# Designing a minibinder for an Opitutaceae TIGR03067 domain-containing protein

The target was a TIGR03067 domain-containing protein from Opitutaceae.

Target sequence: MEKNHPLPEIEGNWQVIRAELGGQPMPADAAEHVELRFSAQNYEVRFGAEATDEGTYQIDQKAPFLEIAMTGMKGVNEGKTIPGILQLKGDRLRICYALETEQAPSDFSAPAGTLNYLASYRRKP

Starting minibinder: MSADDREFDRIFGRPPPRDARANRRFARLFDEAQRVLPGRSRALLYILVWLMQALGVEELPPPAEIREFADSRPSVRSLARFLARYRRR

Computed backbone of the complex, before any changes:
């Protein structure tokens, strides 16, 4: 049975170009090692050669932003869902995750005092 | 910087400039993390120290606890949650 994928263009491999969490920018030396892959119904996050977070994702078409829910399938993240919002333009993607609340962020910001994680990606060849 | 990078910056904004005090603290914590977690990848060490700075965690968690957690192959989200337990007392 084939599922309708609301955003098939998200599939592929994505390199973090920049990120911030709680008002702190991720150093470029860290960002170059962080990758995100979407394949069918699964995601995988890698730090260098090591897969560190794997699971399923669901995208919901909601105004003003698409929402994503990422549910861990293995390890310490198993069964834990984080919500986010996303924007995808061609080979550029950004996702803002809410790491400590059940509701997705209302905008693409990661201010100090929050555990909002804003990551910006470019599609890998 | 490529044209794609400039377009990205126009759409999503530029990264914040580096803070000299943050750089010195980063280097100290990175050296300490490397001693506590010998043989772990630089990517993990960079992410660990970055998250400590983002969460205001000024000292590494107890070595036994951070070694055990690092062996679980933490992600950004699980490491942030782990470190949040060590924010100021």
């Amino acid at each position: 049975m084939e599922k309708n994928h609301p955003l098939p263009e998200i599939e592929g491999n994505w390199q973090v170009i920049r990120a911030e969490l709680g008002g702190q920018p991720m150093p470029a030396d860290a960002a170059e090692h962080v990758e995100l892959r979407f394949s069918a119904q699964n995601y995988e996050v890698r730090f260098g050669a090591e897969a560190t977070d794997e699971g399923t994702y669901q995208i919901d078409q909601k105004a003003p932003f698409l929402e994503i829910a990422m549910t861990g399938m293995k390890g310490v993240n198993e069964g834990k869902t984080i919500p986010g919002i996303l924007q995808l333009k061609g080979d550029r993607l950004r996702i803002c995750y809410a790491l400590e609340t059940e509701q997705a962020p209302s905008d693409f910001s990661a201010p100090a005092g929050t555990l909002n994680y804003l990551a910006s990606y470019r599609r890998k060849p | 910087m490529s044209a794609d990078d400039r377009e990205f910056d126009r759409i999503f904004g530029r990264p914040p400039p580096r803070d000299a005090r943050a750089n010195r603290r980063f280097a100290r914590l990175f050296d300490e993390a490397q001693r506590v977690l010998p043989g772990r990848s630089r990517a993990l060490l960079y992410i660990l120290v970055w998250l400590m700075q983002a969460l205001g965690v000024e000292e590494l968690p107890p070595p036994a606890e951070i070694r055990e957690f690092a062996d679980s192959r933490p992600s950004v989200r699980s490491l942030a949650r782990f470190l949040a337990r060590y924010r100021r007392r």

All structures and binding effects here were predicted by computer, and none was measured.

## Mutant 1

Tyr46Phe removed the hydroxyl from a binder residue in helix 3 that rested against target Asp29 and Ala30. The mutant came out ahead of the starting design in the prediction and became the running best.

The pose shifted, and Phe46 packed against target Met26, Pro27, Ala30 and Phe47, while binder Ser41 gained a hydrogen bond to target Glu50. Losing the polar tip probably let the ring settle into this hydrophobic patch.

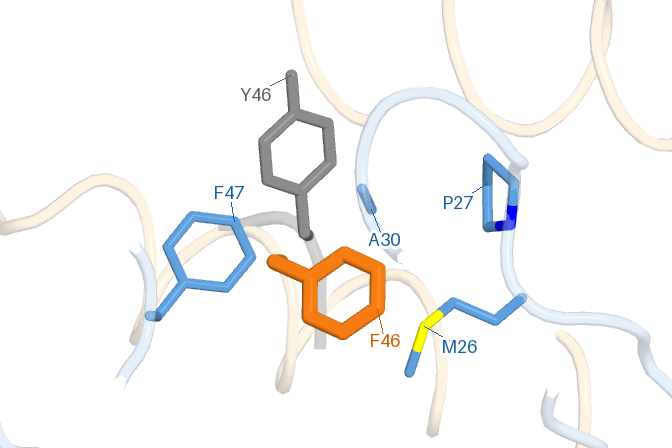
Tyr46Phe with target Met26, Pro27, Ala30 and Phe47, showing the old side chain in gray, the new in orange and target residues in blue. In every panel, a dashed line is a polar contact in that particular model; some don't hold up in repeat predictions, and the text doesn't count them.

## Mutant 2

Phe46Ile replaced that ring, Ser75Pro changed a loop residue grazing target Val76 and Lys80, and Val76Ala shortened a helix 5 residue that met the target's own Val76 through packing and a backbone hydrogen bond. In the prediction, this mutant came out far behind the running best.

No reliable pose emerged. Isoleucine may have filled the patch poorly, or proline may have distorted the neighboring backbone.

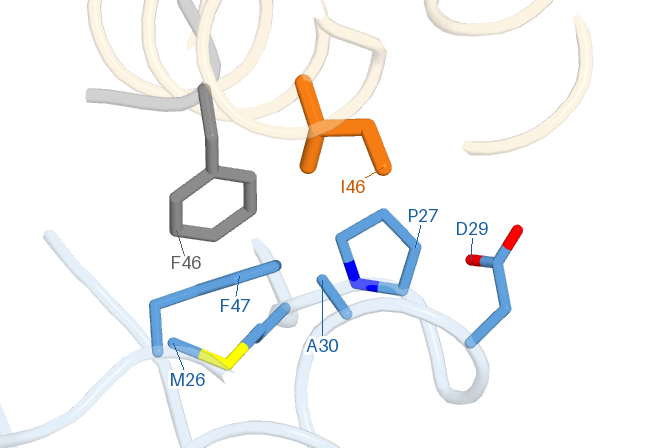
Phe46Ile with target Met26, Pro27, Asp29, Ala30 and Phe47.

## Mutant 3

Asp4Val, Glu7Lys and Phe8Tyr altered binder helix 1. Asp4 had formed a salt bridge with target Arg92, Glu7 had brushed it, and Phe8 had packed against target Arg18, Arg92 and Ser120. The combination came out behind.

The binder adopted a different pose, with none of these positions in steady contact. Removing acids and adding lysine plausibly suited this arginine-rich surface poorly, though the tyrosine could also have contributed.

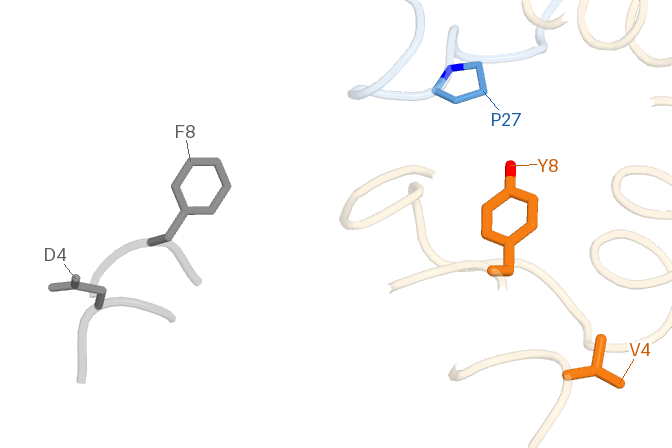
Phe8Tyr and Asp4Val with target Pro27.

## Mutant 4

Arg18Trp changed a binder loop residue that skimmed target Ala28, Asn23Ile a helix 2 residue with no steady partner, and Ala43Tyr a helix 3 residue lying against target Phe47. The prediction put this mutant far behind.

Its placement was uncertain. Tyrosine may have been too bulky for the space alanine had occupied, but that effect was not isolated.

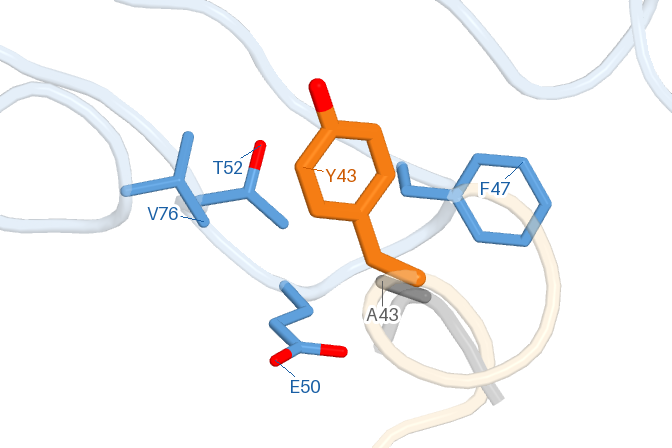
Ala43Tyr with target Phe47, Glu50, Thr52 and Val76.

## Mutant 5

Leu55Tyr put an aromatic ring where binder helix 3 touched target Leu115. It came out behind the running best.

Tyr55 kept that contact, and binder Ala43 picked up target Thr52. The contacts did not explain the decline, although leucine may simply have fitted this nonpolar neighbor better.

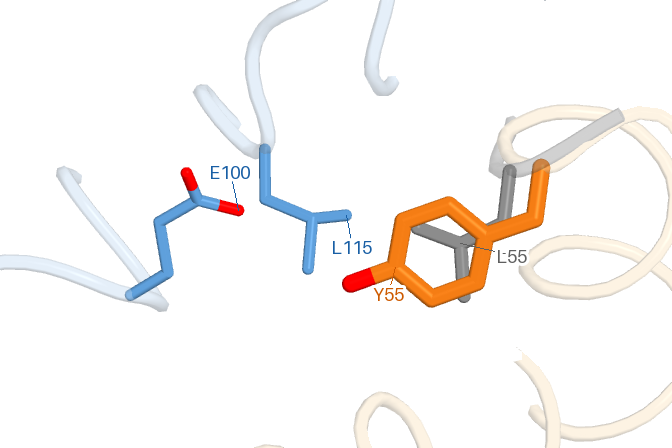
Leu55Tyr with target Glu100 and Leu115.

## Mutant 6

Phe26Leu removed a helix 2 ring from target Pro27, while Ala54Ile enlarged a helix 3 residue facing target Leu21. Together they came out far behind in the prediction.

The complex could not be modelled with confidence. Aromatic rings pack well on proline, and isoleucine needs more room than alanine, so either substitution could have been costly.

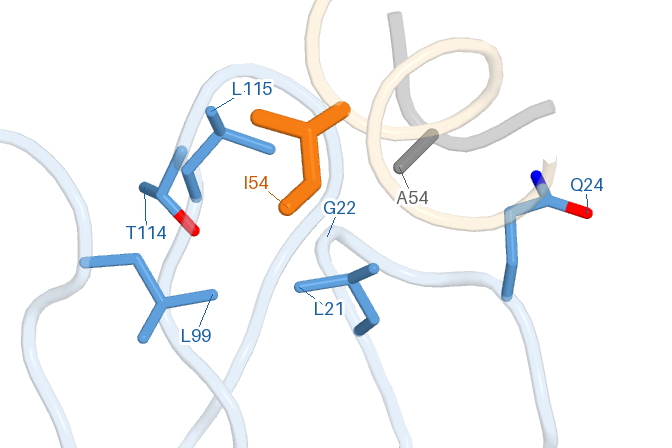
Ala54Ile with target Leu21, Gly22, Gln24, Leu99, Thr114 and Leu115.

## Mutant 7

Leu51Met changed another helix 3 residue packed against target Leu21. The prediction placed it behind the running best.

Met51 still reached Leu21, but the pose shifted: binder Arg18 gained a salt bridge to target Asp29, and binder Ile11 lost target Lys89. Flexible methionine perhaps seated the helix less well than branched leucine.

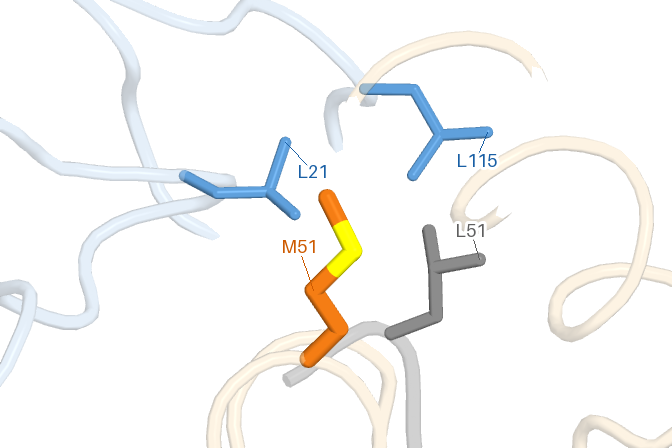
Leu51Met with target Leu21 and Leu115.

## Mutant 8

Phe8Pro and Phe12Lys removed two rings from helix 1, the first lying on target Arg18, Arg92 and Ser120, the second on target Arg92 and Arg94. This pair came out behind.

The pose changed, and neither new residue held a contact. Proline tends to disrupt helices, and lysine would have faced like charges, so both were plausible causes.

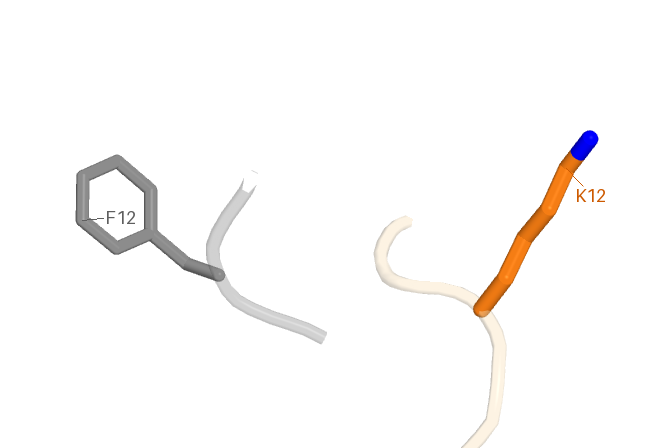
Phe12Lys, with no target residue near enough to draw.

## Mutant 9

Pro17Thr changed a binder loop residue that had no steady contact with the target. The mutant came out far behind in the prediction.

No dependable pose was found, and lost contacts could not account for that. Proline restricts the backbone, so it may have held the loop in a shape that positioned the neighboring helices.

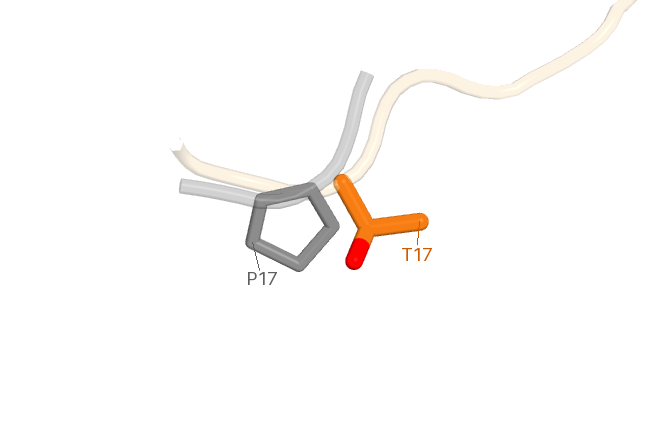
Pro17Thr, with no target residue near enough to draw.

## Mutant 10

Ala22Thr and Ala80His changed binder residues that lightly touched target Gln24 and Leu115, respectively. They came with Trp50Leu, in helix 3, where tryptophan had covered target Ala19, Glu20, Leu21, Pro25, Met26 and Tyr117 and hydrogen-bonded to the Gln24 backbone. The trio came out far behind.

The binder had no convincing placement. Leucine may have covered too little of this broad site, though the other substitutions clouded the comparison.

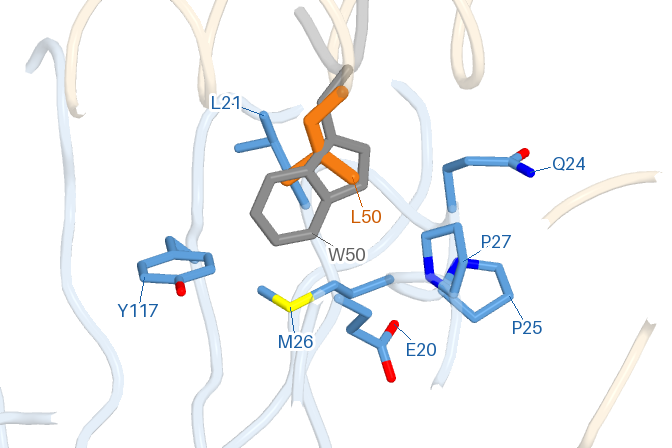
Trp50Leu with target Glu20, Leu21, Gln24, Pro25, Met26, Pro27 and Tyr117.

## Mutant 11

Phe46Asn and Trp50Lys made both central rings of helix 3 polar, at neighboring sites that shared target Met26. The prediction left this mutant far behind the running best.

Again the pose was unresolved. Burying an amide and a charge against largely hydrophobic surface would probably have cost hydration with little packing in return.

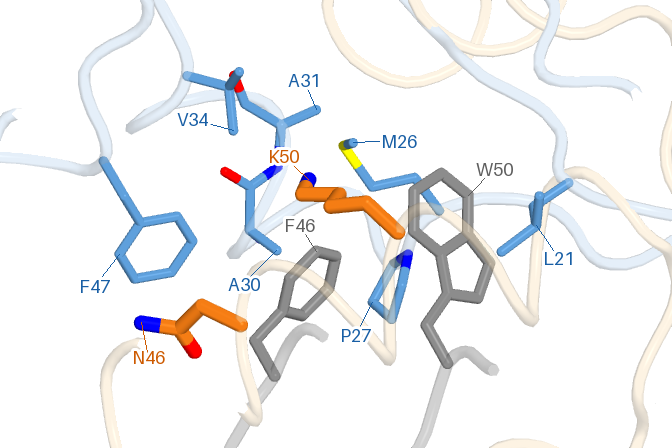
Trp50Lys and Phe46Asn with target Leu21, Met26, Pro27, Ala30, Ala31, Val34 and Phe47.

## Mutant 12

Phe8Val shrank the ring beside target Arg18, Arg92 and Ser120. Arg42Phe replaced a helix 3 residue packed on target Phe47, and Val76Ala trimmed the residue paired with target Val76. Overall, the mutant came out behind.

Binder Val8 packed against target Lys89 and Arg92, but Phe42 and Ala76 made only glancing contacts, and the backbone hydrogen bond at position 76 disappeared. Those looser contacts may have caused the decline, but no substitution could be singled out.

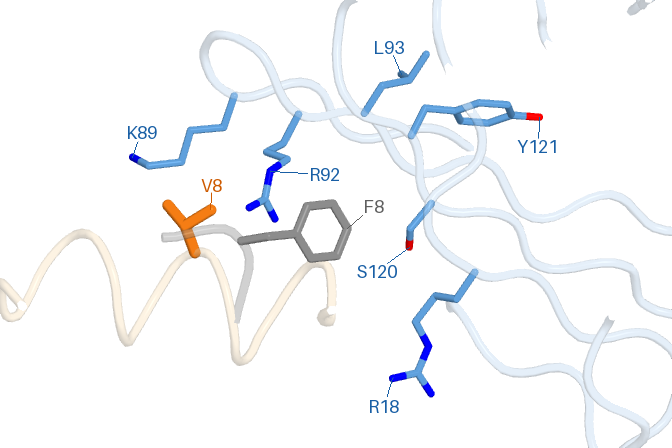
Phe8Val with target Arg18, Lys89, Arg92, Leu93, Ser120 and Tyr121.

## Mutant 13

Asp9Ile removed a helix 1 acid that grazed target Arg18. Ala54Leu and Leu55Ala exchanged large and small side chains facing target Leu21 and Leu115, respectively. In the prediction they came out far behind.

No trustworthy pose remained. As in mutant 6, a larger residue at binder position 54 may have caused crowding, although neither mutant tested it alone.

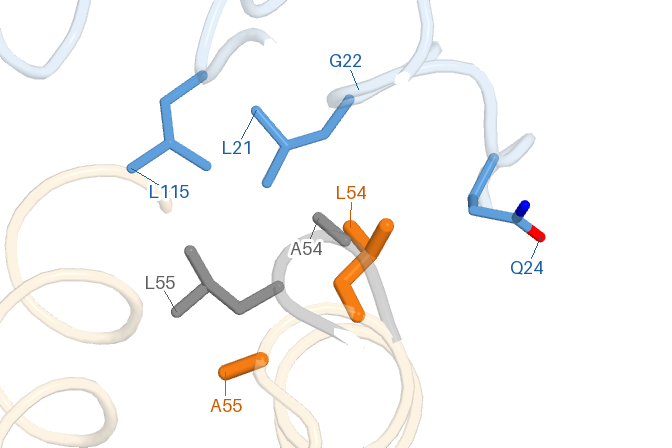
Ala54Leu and Leu55Ala with target Leu21, Gly22, Gln24 and Leu115.

## Mutant 14

Ala43Val modestly enlarged the binder residue resting on target Phe47. It came out behind the running best.

Val43 retained Phe47 and added target Thr52, so extra contact did not mean a better design. Together with mutant 4, this suggested limited room here, though valine's lower helix propensity could also have mattered.

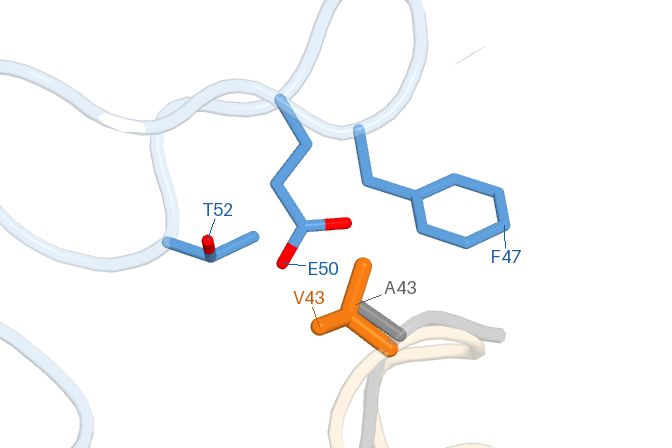
Ala43Val with target Phe47, Glu50 and Thr52.

## Mutant 15

Phe46Tyr restored the hydroxyl at the patch around target Met26 and Phe47. It was joined by Gln53Met, in helix 3 against target Gln24, and Glu68Ala, in helix 4 with no steady partner. The prediction had this mutant behind.

The pose shifted, Tyr46 returned to target Asp29 and Ala30, and binder Ser41 lost its hydrogen bond. Met53 only skimmed target Gln24, and Ala68 stayed out of contact. This near reversal of mutant 1 pointed to the hydroxyl as a likely cause.

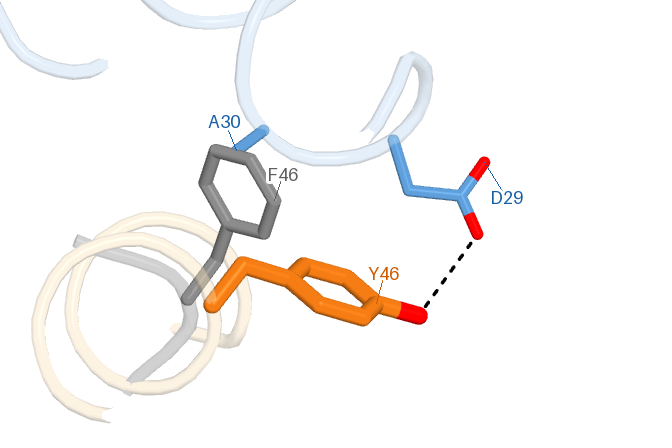
Phe46Tyr with target Asp29 and Ala30.

## Mutant 16

Pro15Gln and Arg18Ala changed binder loop residues that had packed on target Arg18 and brushed target Ala28, respectively. Trp50Phe put a smaller ring into the site around target Leu21, Met26 and Tyr117. The mutant came out far ahead in the prediction and became the running best.

Gln15 kept its packing and hydrogen-bonded to target Ser120, while Ala18 met target Pro25. Phe50 held target Glu20, Leu21, Met26 and Tyr117 but lacked tryptophan's hydrogen bond, which was evidently dispensable here. Helix 1 also gained packing. A closer-fitting loop and a compact ring may both have helped, but their shares were unknown.

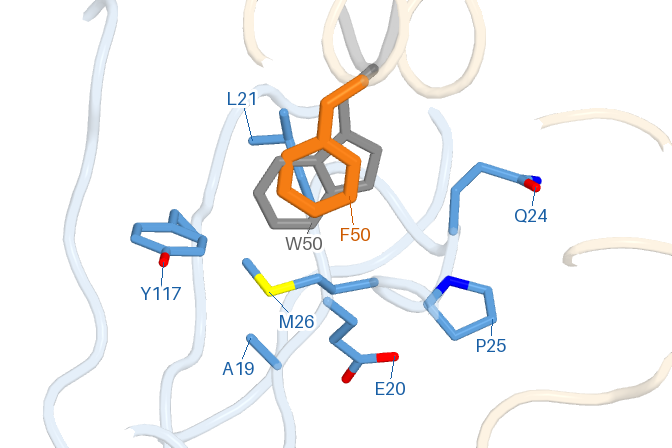
Trp50Phe with target Ala19, Glu20, Leu21, Gln24, Pro25, Met26 and Tyr117.

## Mutant 17

Phe8Val replaced a ring now touching target Ile17, Arg92, Arg94 and Ser120. Ala22Glu and Ala84Arg added charges in helices 2 and 5, where neither alanine had a steady partner. These came out ahead, and all were carried forward.

Val8 packed on target Ile17, Glu22 reached target Pro25, and Arg84 formed a salt bridge with target Glu100. Binder Leu51 also gained packing on target Leu21 and Leu115. The added contacts may have driven the gain. Phe8Val had also appeared in mutant 12, so its own effect remained unclear.

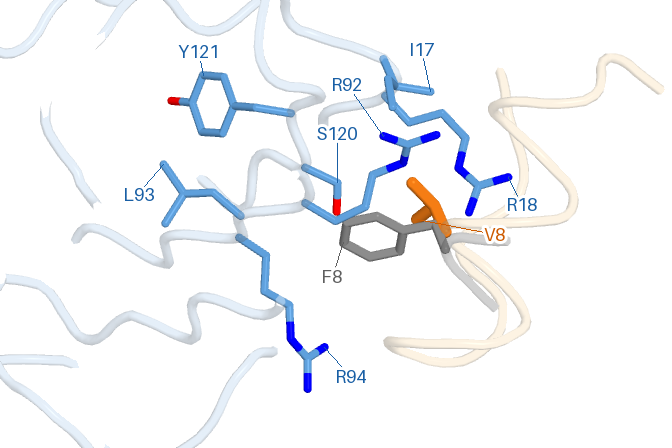
Phe8Val with target Ile17, Arg18, Arg92, Leu93, Arg94, Ser120 and Tyr121.

## Mutant 18

Phe12Met replaced the ring lying across target Gln87, Lys89, Arg92, Leu93 and Arg94, while Gln53Gly removed the side chain against target Gln24. The mutant came out about level in the prediction, and the running best was retained.

Met12 packed on target Gln87, Leu88, Lys89 and Arg94, with a backbone hydrogen bond to Arg94. Gly53 made only faint contact. The helix 1 acids rearranged their salt bridges, with gains and losses that perhaps cancelled.

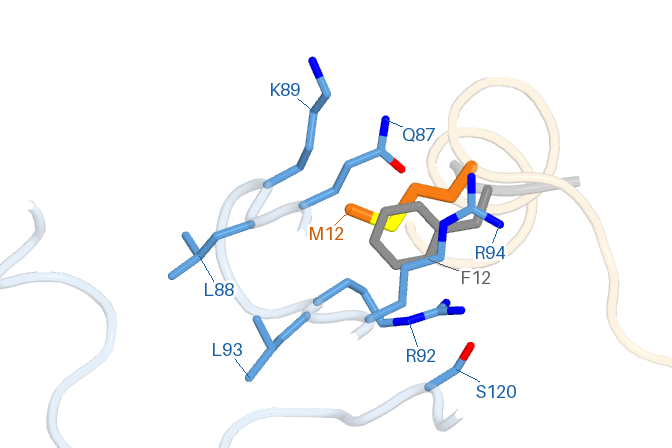
Phe12Met with target Gln87, Leu88, Lys89, Arg92, Leu93, Arg94 and Ser120.

## Mutant 19

Asp5Glu lengthened a helix 1 acid that grazed target Ile17 and Arg18, and Pro74Val changed a loop residue just touching target Val76. The pair came out ahead and was kept.

Glu5 packed against target Arg18, while Val74 remained peripheral. Binder Gln15 switched its hydrogen bond from target Ser120 to Glu20. Glutamate's longer reach and greater helix propensity may have helped, though a freer loop at position 74 was also possible.

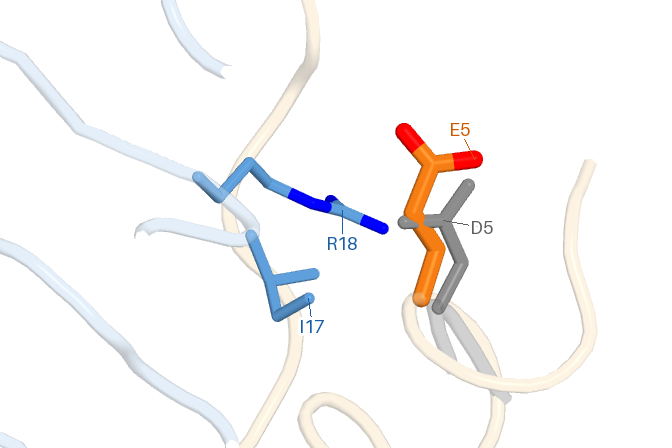
Asp5Glu with target Ile17 and Arg18.

## What the predictions favored

Mutant 19 was the overall best, far ahead of the start and with a confidently predicted interface. It carried Asp5Glu, Phe8Val, Pro15Gln, Arg18Ala, Ala22Glu, Tyr46Phe, Trp50Phe, Pro74Val and Ala84Arg.

Final sequence: MSADEREVDRIFGRQPPADARENRRFARLFDEAQRVLPGRSRALLFILVFLMQALGVEELPPPAEIREFADSRVSVRSLARFLRRYRRR

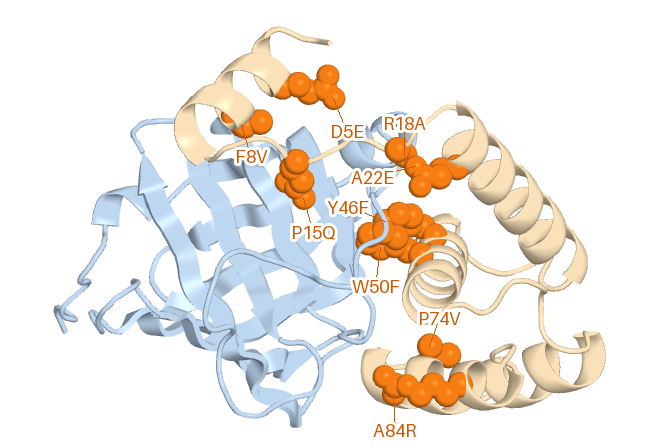
The final complex, with the target pale blue, the binder pale orange and side chains that differ from the start as orange spheres.

The predictions favored a hydrophobic face on binder helix 3, with Phe46 against target Met26, Ala30, Val34 and Phe47, and Phe50 against target Leu21, Met26 and Tyr117. Only position 46 was tested alone. Around these rings, they favored alanine at 43, leucine at 51 and 55, and, less certainly, alanine at 54.

On helix 1, the favored pattern placed the acids Asp4, Glu5, Glu7 and Asp9 beside target Arg18, Arg92 and Arg122, with nonpolar residues at 8, 11 and 12. Binder Gln15 supplied hydrogen bonds, and Phe26 covered target Pro27. On helix 5, Val76 paired with the target backbone and Arg84 complemented target Glu100.

The predictions argued against polar groups at binder position 46, extra bulk at 43 and replacing Pro17 with threonine. Combined substitutions also cautioned against nonaromatic residues at 50, larger ones at 54, and lysine or proline on the contact face of helix 1.